Biochemist: The target is a TonB-dependent receptor from Lutibacter sp.

Target sequence: MKTFQLALLLFSSTLVHSQSYNIGSLLAGMHKNGEIKGVVFDNETNNQPLLFANVAVKNSSFTTTTNSDGSFLLKIKPGIYTLVFSFIGYKTIEVQNVKVIASETTEHNQTLLALNLESNISSVN

Starting minibinder: MSPLELMKKAFKFLPEEIREQLKALAEMAPDEHVAELFMIVYKLLKRNPKVIRKYREEFKKLEGFNKEKAKKVLKERGIKSPVELIEFLEEAN

In silico complex, binder last:
Amino acid sequence: MKTFQLALLLFSSTLVHSQSYNIGSLLAGMHKNGEIKGVVFDNETNNQPLLFANVAVKNSSFTTTTNSDGSFLLKIKPGIYTLVFSFIGYKTIEVQNVKVIASETTEHNQTLLALNLESNISSVN
Amino acid sequence: MSPLELMKKAFKFLPEEIREQLKALAEMAPDEHVAELFMIVYKLLKRNPKVIRKYREEFKKLEGFNKEKAKKVLKERGIKSPVELIEFLEEAN
Repeated sequence: MKTFQLALLLFSSTLVHSQSYNIGSLLAGMHKNGEIKGVVFDNETNNQPLLFANVAVKNSSFTTTTNSDGSFLLKIKPGIYTLVFSFIGYKTIEVQNVKVIASETTEHNQTLLALNLESNISSVN
Repeated sequence: MSPLELMKKAFKFLPEEIREQLKALAEMAPDEHVAELFMIVYKLLKRNPKVIRKYREEFKKLEGFNKEKAKKVLKERGIKSPVELIEFLEEAN
């Protein structure tokens, strides 16, 4: 009788600690930032990297620019975002439904298309 | 005519919005990227029909122009920063 009751108590305590530890670890991981990374390419120069391209999260202040190799990195909370890729004299591209998962890296490479400046000259006057 | 002088003469044909965006980019860009800004402006000028119509032969002479050649031209003129480049391009001819 006593040894059976003691085994039951030890089993219950072990199970509760295991569940609590796993739940706490899972919840902490769910709140960590994820990453979005990629390379922006220039359609006009046979997909050479674009430096100074802007990568922004729509409806937020999150923004970055590309490096010399065309690369960018955004660290942002988990969620679903729209990315806006822009560059001087190029067509702005919106990429919807970019999913960011905690502690994971989402890769998105983007090619930008050069604009016809003749039509833009008309609108600027 | 030098590449810098050609770009200076052609710069006024860029739309005002594009020139303001270039100025803003120049203010944020590190000095080590002045040649890259040069190449950005060069590419924009080549896509402007008024510029190409007026300066076709000058741009033909620059076929194969690249960032390494831009670095040399900038060094020879003493232009060391993106802001200095845009200021040079905006000067009256």

Structural biologist: All the structures and outcomes here come from computation, and none from measurement.

Biochemist: The first trial gives the binder leucine in place of Phe13 and isoleucine in place of Leu45. What happens?

Structural biologist: The modelled interface improves, so this becomes the incumbent, the design on which further substitutions are made. Position 13 in helix 1 and position 45 in helix 3 have no lasting contact with the target before or after. The contacts therefore leave the gain unexplained, and neither substitution can take sole credit.

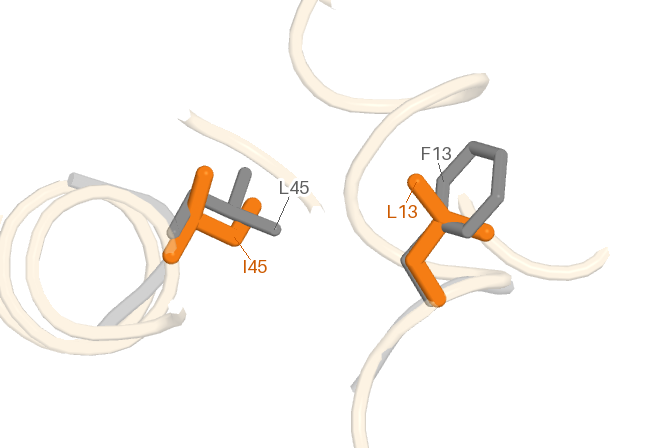
Leucine in place of Phe13 and isoleucine in place of Leu45, with old side chains gray and new ones orange; target residues, otherwise blue, are too distant to appear. Each close-up shows one of several predicted models, with close polar atoms joined by dashes; the text counts only contacts that most of the models share.

Biochemist: What about arginine in place of Lys43?

Structural biologist: That is predicted to boost binding, and it carries forward. The lysine, in helix 3, only grazes the target's Asp42 and Thr45, whereas arginine rests against Glu44 and Thr45. Both are positively charged, so the advantage may lie in arginine's longer reach and broad, flat guanidinium group beside this acidic loop.

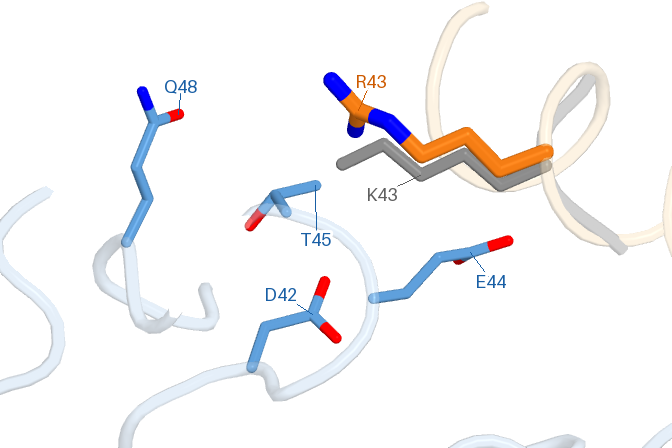
Arginine in place of Lys43, with target Asp42, Glu44, Thr45 and Gln48.

Biochemist: And proline in place of Lys67?

Structural biologist: Predicted binding is essentially unchanged, and the incumbent stays. Proline often disrupts helices, but this site in helix 6 does not engage the target with either residue, which may be why it is tolerated.

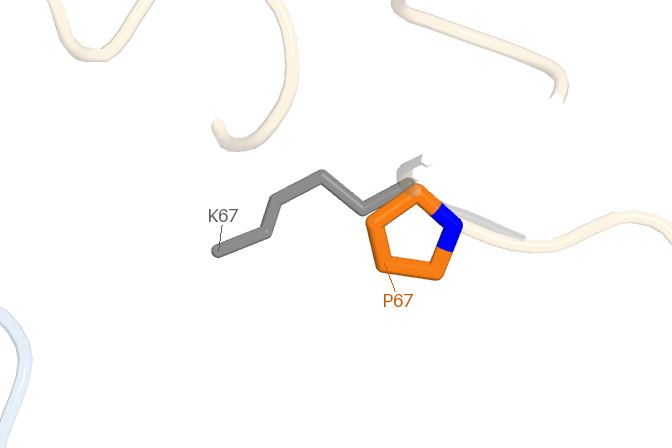
Proline in place of Lys67, with no target residue near enough to show.

Biochemist: How does the binder fare with lysine in place of Ile18 and glutamine in place of Leu22?

Structural biologist: The modelled interface deteriorates sharply. Both original residues reach from helix 2 to the target's Ile88, and the variant cannot be placed reliably on the target. Charged and polar groups are probably poor partners for that hydrophobic side chain, although the two effects cannot be separated.

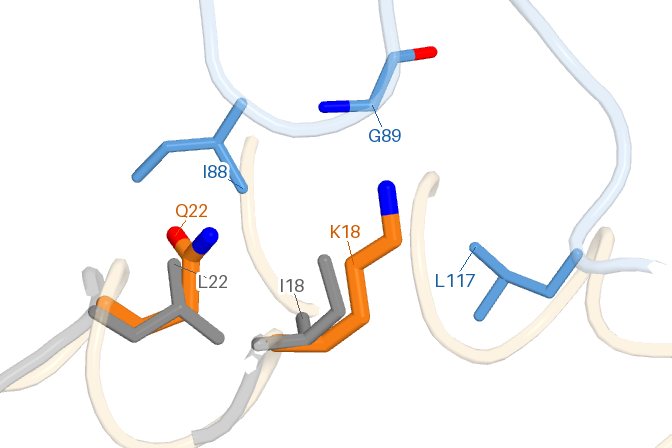
Lysine in place of Ile18 and glutamine in place of Leu22, overlaid on the earlier pose beside target Ile88, Gly89 and Leu117.

Biochemist: What comes of isoleucine in place of Pro15, with leucine in place of Ile18?

Structural biologist: The pair is predicted to diminish binding. Loop position 15 stays out of steady contact, and Leu18 still meets target Ile88. Elsewhere, binder Leu44 gains Ile88, but Leu25 loses both Phe87 and Ile88, and binder Arg47 loses its backbone hydrogen bond to target Leu117. A looser loop or different side-chain branching may change how helix 2 sits.

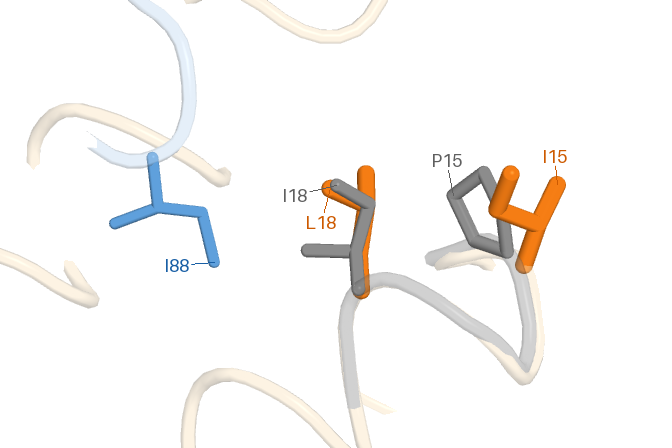
Isoleucine in place of Pro15 and leucine in place of Ile18, with target Ile88 and the old binder overlaid on the new pose.

Biochemist: Suppose we take phenylalanine in place of Leu14, methionine in place of Glu36 and asparagine in place of Arg43?

Structural biologist: Together they are predicted to diminish binding greatly. In the incumbent, Leu14 brushes target Leu117, Glu36 lies against target Leu51, and Arg43 covers target Glu44 and Thr45. The variant has no dependable docked arrangement. Asparagine's short, neutral side chain is a plausible liability, but any of the three could contribute.

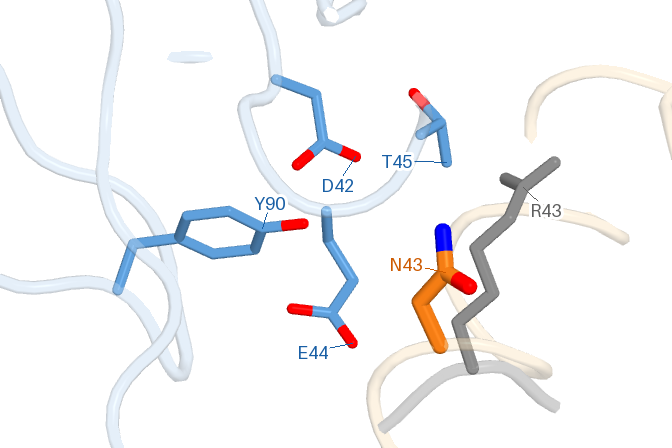
Asparagine in place of Arg43, with target Asp42, Glu44, Thr45 and Tyr90.

Biochemist: What does histidine in place of Arg43 do on its own?

Structural biologist: The modelled interface deteriorates severely. Histidine still touches the target's Glu44 and Thr45, and binder Leu44 picks up Ile88. However, Arg47, one helical turn along the binder, loses its salt bridge to Glu44. This suggests that position 43 matters partly through its influence on that neighbouring charge pair.

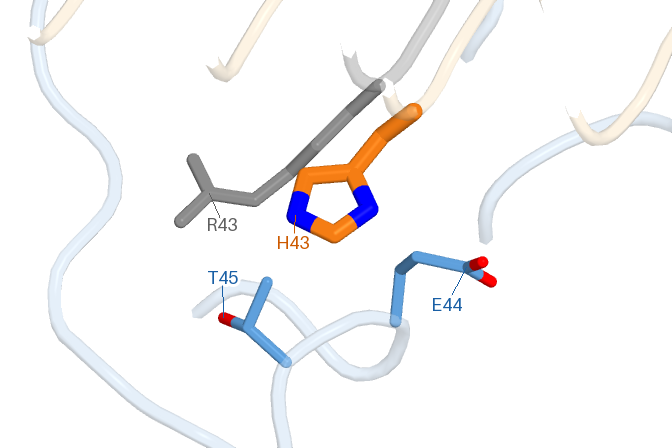
Histidine in place of Arg43, beside target Glu44 and Thr45.

Biochemist: Next come phenylalanine in place of Ile40 and asparagine in place of Arg43.

Structural biologist: These are predicted to diminish binding substantially. Ile40, in helix 3, normally fits against the target's Phe52 and Phe87, and no trustworthy pose emerges for the variant. Another ring might crowd those two, but the arginine beside target Glu44 is also gone, so the phenylalanine cannot be judged alone.

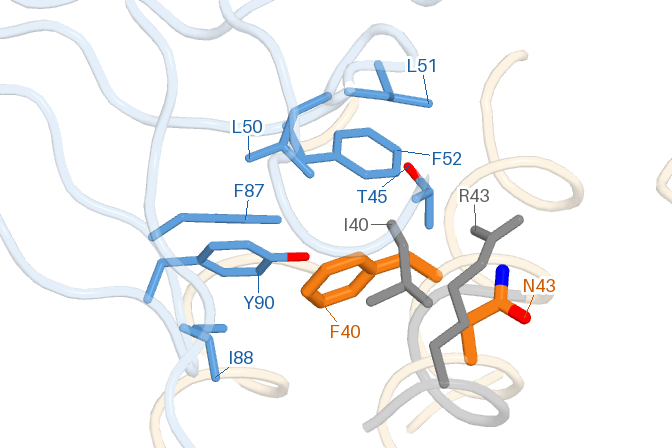
Phenylalanine in place of Ile40 and asparagine in place of Arg43, with target residues including Thr45, Phe52 and Phe87.

Biochemist: How about phenylalanine in place of Leu22 and valine in place of Leu44?

Structural biologist: Here the modelled interface deteriorates. Phe22 keeps the contact with target Ile88. In helix 3, Leu44 leans on target Leu117, while the shorter valine merely skims Ile88. Reduced reach is a reasonable explanation, though the added bulk at 22 may also matter.

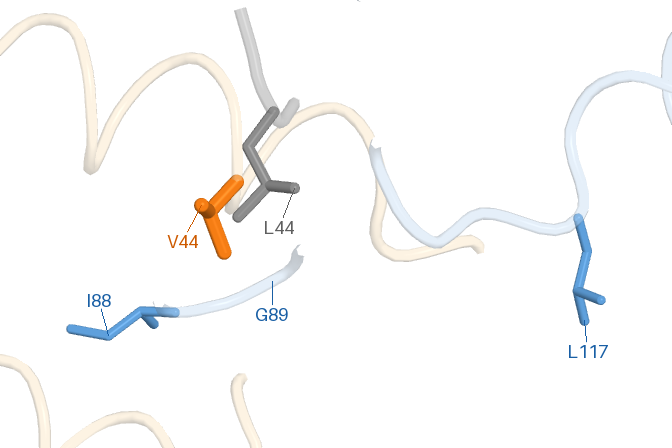
Valine in place of Leu44, with target Ile88, Gly89 and Leu117.

Biochemist: And lysine in place of Arg43, together with histidine in place of Asn48?

Structural biologist: That combination is predicted to diminish binding markedly. Lysine forms a salt bridge with target Asp42 and keeps Thr45, but leaves Glu44. In the binder's loop, His48 gives up asparagine's contact with target Leu117. Binder Arg47 also loses its hydrogen bonds to the target backbone at Leu115 and Leu117, and target Ile88 exchanges binder Leu25 for Leu44. A new salt bridge apparently cannot repay those losses.

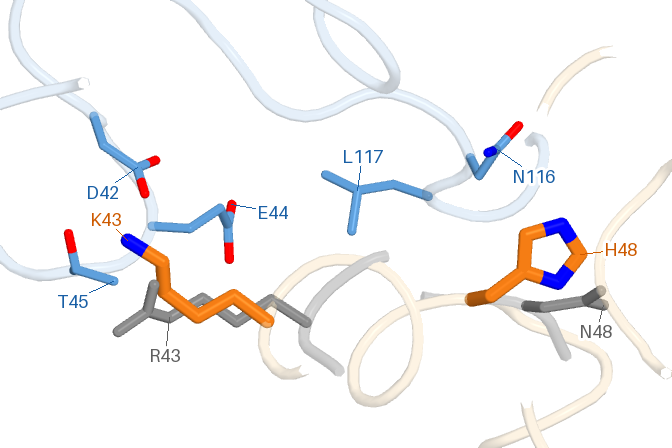
Lysine in place of Arg43 and histidine in place of Asn48, with target Asp42, Glu44, Thr45, Asn116 and Leu117.

Biochemist: What follows from isoleucine in place of Leu25, leucine in place of Ala29 and isoleucine in place of Pro49?

Structural biologist: A large deterioration of the modelled interface. Leu25 in helix 2 spans the target's Phe52, Phe87 and Ile88, but isoleucine misses Phe87. Phe52 keeps its contact with binder position 29 and gains Met28, while losing Pro30 and His33. Ile49 reaches target Ile121, where proline only brushed Leu117. The packing around Phe52 seems to depend on shape as well as hydrophobicity, though no single substitution is isolated.

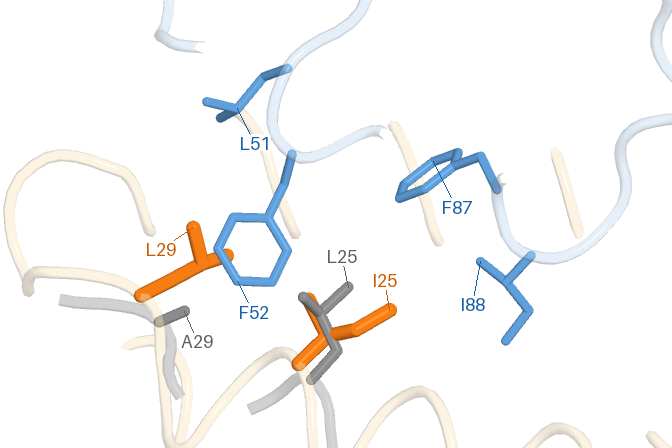
Isoleucine in place of Leu25 and leucine in place of Ala29, with target Leu51, Phe52, Phe87 and Ile88.

Biochemist: What about valine in place of Asn48 and alanine in place of Pro49?

Structural biologist: The modelled interface holds about level, so the incumbent is retained. Val48 keeps target Leu117 and adds Ile121, while Ala49 makes no stable contact. The binder's Leu13, Arg47 and Val51 gain packing against Ile121, Leu117 and Glu118 respectively. In exchange, binder Leu25 leaves Phe87, and Arg43 and Arg47 stop packing against Glu44, although the salt bridge survives. Gains and losses appear to cancel.

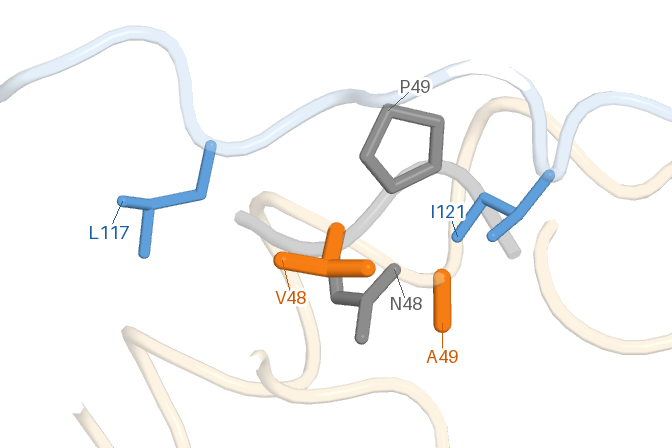
Valine in place of Asn48 and alanine in place of Pro49, with target Leu117 and Ile121.

Biochemist: Another trial has proline in place of Leu14, leucine in place of Asn48 and lysine in place of Pro49.

Structural biologist: It is predicted to diminish binding steeply. Pro14 loses a faint contact with target Leu117. Leu48 lies against target Leu117 and Glu118, and binder Lys49 and Lys50 make backbone hydrogen bonds to Glu118. Meanwhile, binder Arg43 leaves Glu44, and Arg47 loses both its salt bridge and its backbone bond to Leu117. The new contacts may come at the expense of more valuable ones on helix 3.

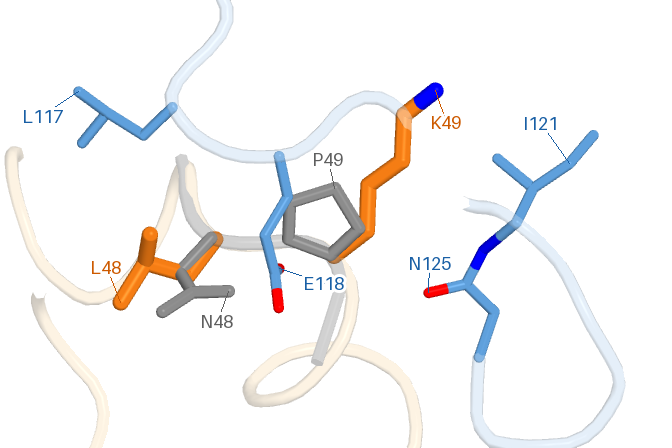
Leucine in place of Asn48 and lysine in place of Pro49, with target Leu117, Glu118, Ile121 and Asn125.

Biochemist: What is the effect of proline in place of Arg47?

Structural biologist: The modelled interface deteriorates drastically. Arg47 forms the salt bridge with target Glu44, rests on Ala114, hydrogen-bonds to the backbone of Gly89 and Leu115, and pairs its own backbone with that of Leu117. With proline, the binder finds no convincing placement. Proline lacks the charge and the hydrogen-bond donors, and it may distort the end of helix 3 as well.

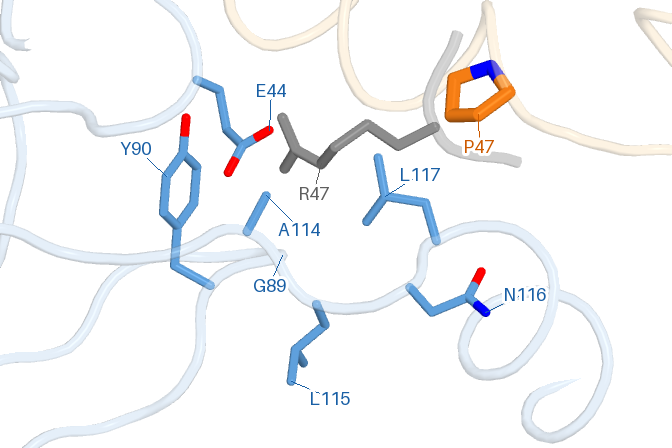
Proline in place of Arg47, with target residues including Glu44, Gly89, Ala114, Leu115 and Leu117.

Biochemist: And histidine in place of Leu44?

Structural biologist: This substitution is predicted to diminish binding greatly. Histidine trades leucine's contact with target Leu117 for packing against Ile88 and a hydrogen bond to its backbone. The binder shifts, separating its Leu25 from Phe87 and its Arg43 from Glu44, and breaking the Arg47 salt bridge. Accommodating the polar ring seems to pull other contacts out of register.

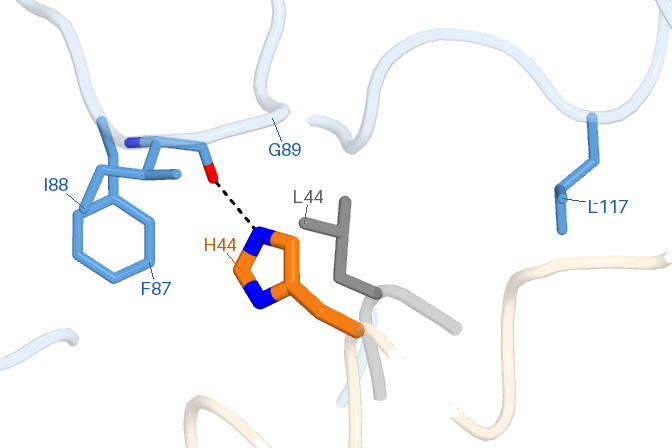
Histidine in place of Leu44, with target Phe87, Ile88, Gly89 and Leu117.

Biochemist: How does isoleucine in place of Gln21 turn out?

Structural biologist: The modelled interface deteriorates by a wide margin. Either residue touches target Ile88 from helix 2. With isoleucine, binder Leu44 gains Ile88, but Leu25 loses it, and binder Pro30 comes away from Phe52. Isoleucine branches close to the backbone and may fit less easily than flexible glutamine, even beside a hydrophobic partner.

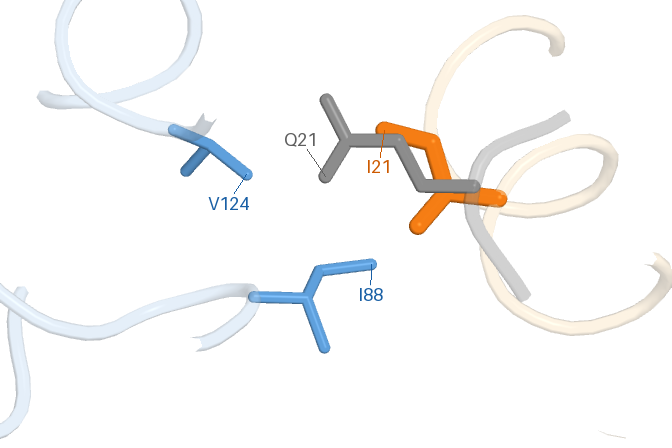
Isoleucine in place of Gln21, with target Ile88 and Val124.

Biochemist: Take lysine in place of Gln21, valine in place of Leu44 and alanine in place of Glu68. What then?

Structural biologist: The three are predicted to diminish binding sharply. Lys21 still meets target Ile88, Val44 retains target Leu117, and position 68 in helix 6 remains off the interface. The losses fall on other binder residues: Leu25 leaves Ile88, Arg43 leaves Glu44, and Arg47 loses its backbone bond to Leu117. The damage looks indirect and cannot be assigned to one substitution.

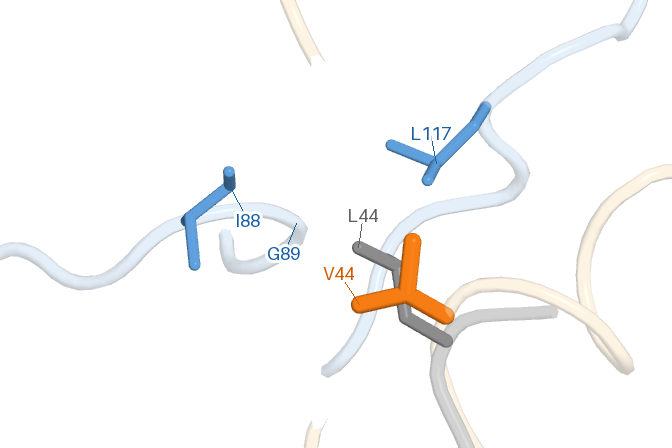
Valine in place of Leu44, shown with target Ile88, Gly89 and Leu117.

Biochemist: What about isoleucine in place of Met7, tyrosine in place of His33 and alanine in place of Val51?

Structural biologist: The modelled interface improves, and all three enter the incumbent. Tyr33, in a binder loop, keeps histidine's contacts with target Leu51 and Phe52 and extends to Ser68. Binder Leu44 also gains Ile88. Positions 7 and 51, in helices 1 and 4, have no persistent target contact either way. The larger aromatic side chain plausibly covers this patch better, but the other two substitutions could help through the binder's own packing.

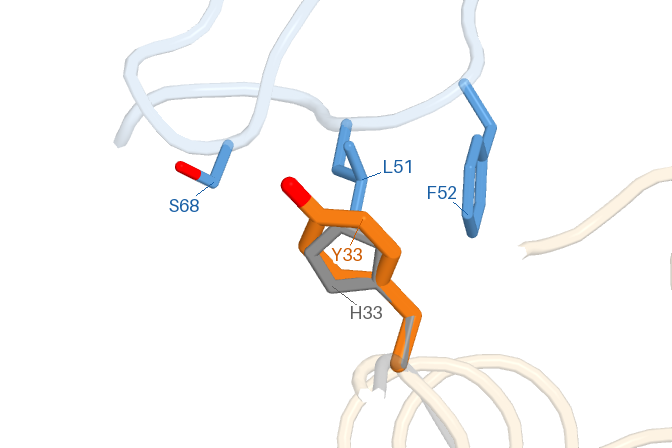
Tyrosine in place of His33, with target Leu51, Phe52 and Ser68.

Biochemist: Which design comes out best overall?

Structural biologist: That incumbent, which differs from the start by carrying Ile7, Leu13, Tyr33, Arg43, Ile45 and Ala51. Together these are predicted to boost binding greatly, and the interface is modelled with confidence.

Final minibinder: MSPLELIKKAFKLLPEEIREQLKALAEMAPDEYVAELFMIVYRLIKRNPKAIRKYREEFKKLEGFNKEKAKKVLKERGIKSPVELIEFLEEAN

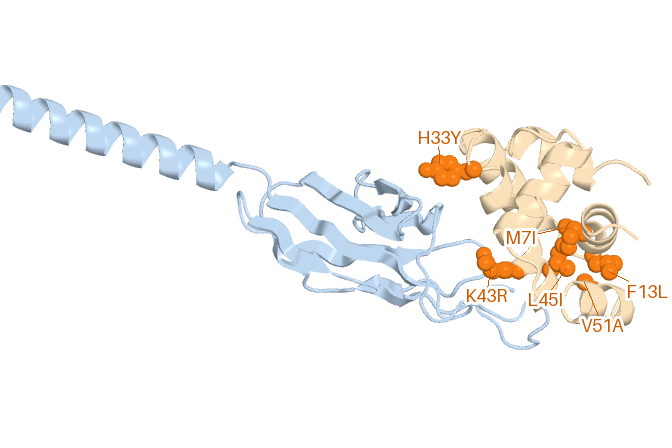
The whole final complex, with the target pale blue, the binder pale orange and side chains that differ from the start as orange spheres.

Biochemist: So what does this target want from a binder?

Structural biologist: The predictions favor a closely fitted, largely hydrophobic surface over the target's Leu51, Phe52, Phe87 and Ile88. On the binder, aliphatic Ile18, Leu22 and Leu44 surround Ile88 along with flexible Gln21, while Leu25 and Ile40 each span the two phenylalanines. Small Ala29, aromatic Tyr33 and Glu36 complete the cover around target Leu51 and Phe52.

They also favor two arginines on helix 3. Arg43 lies along target Glu44 and Thr45, and Arg47 links Glu44 to the target backbone at Gly89, Leu115 and Leu117. In the final model, the binder's helix 4 adds contacts with target Glu118 through Pro49, Lys50 and a salt bridge from Arg53.

The clearest things to avoid in the binder are proline at 47, histidine at 43 or 44, and isoleucine at 21. Polar residues at 18 and 22, asparagine at 43 and valine at 44 also look unfavorable, though they appear only in combinations. Every variant that loses the Arg47 salt bridge, or the contact between binder Leu25 and target Ileu88, is predicted to bind less well, so the predictions favor adding contacts only where those two stay intact.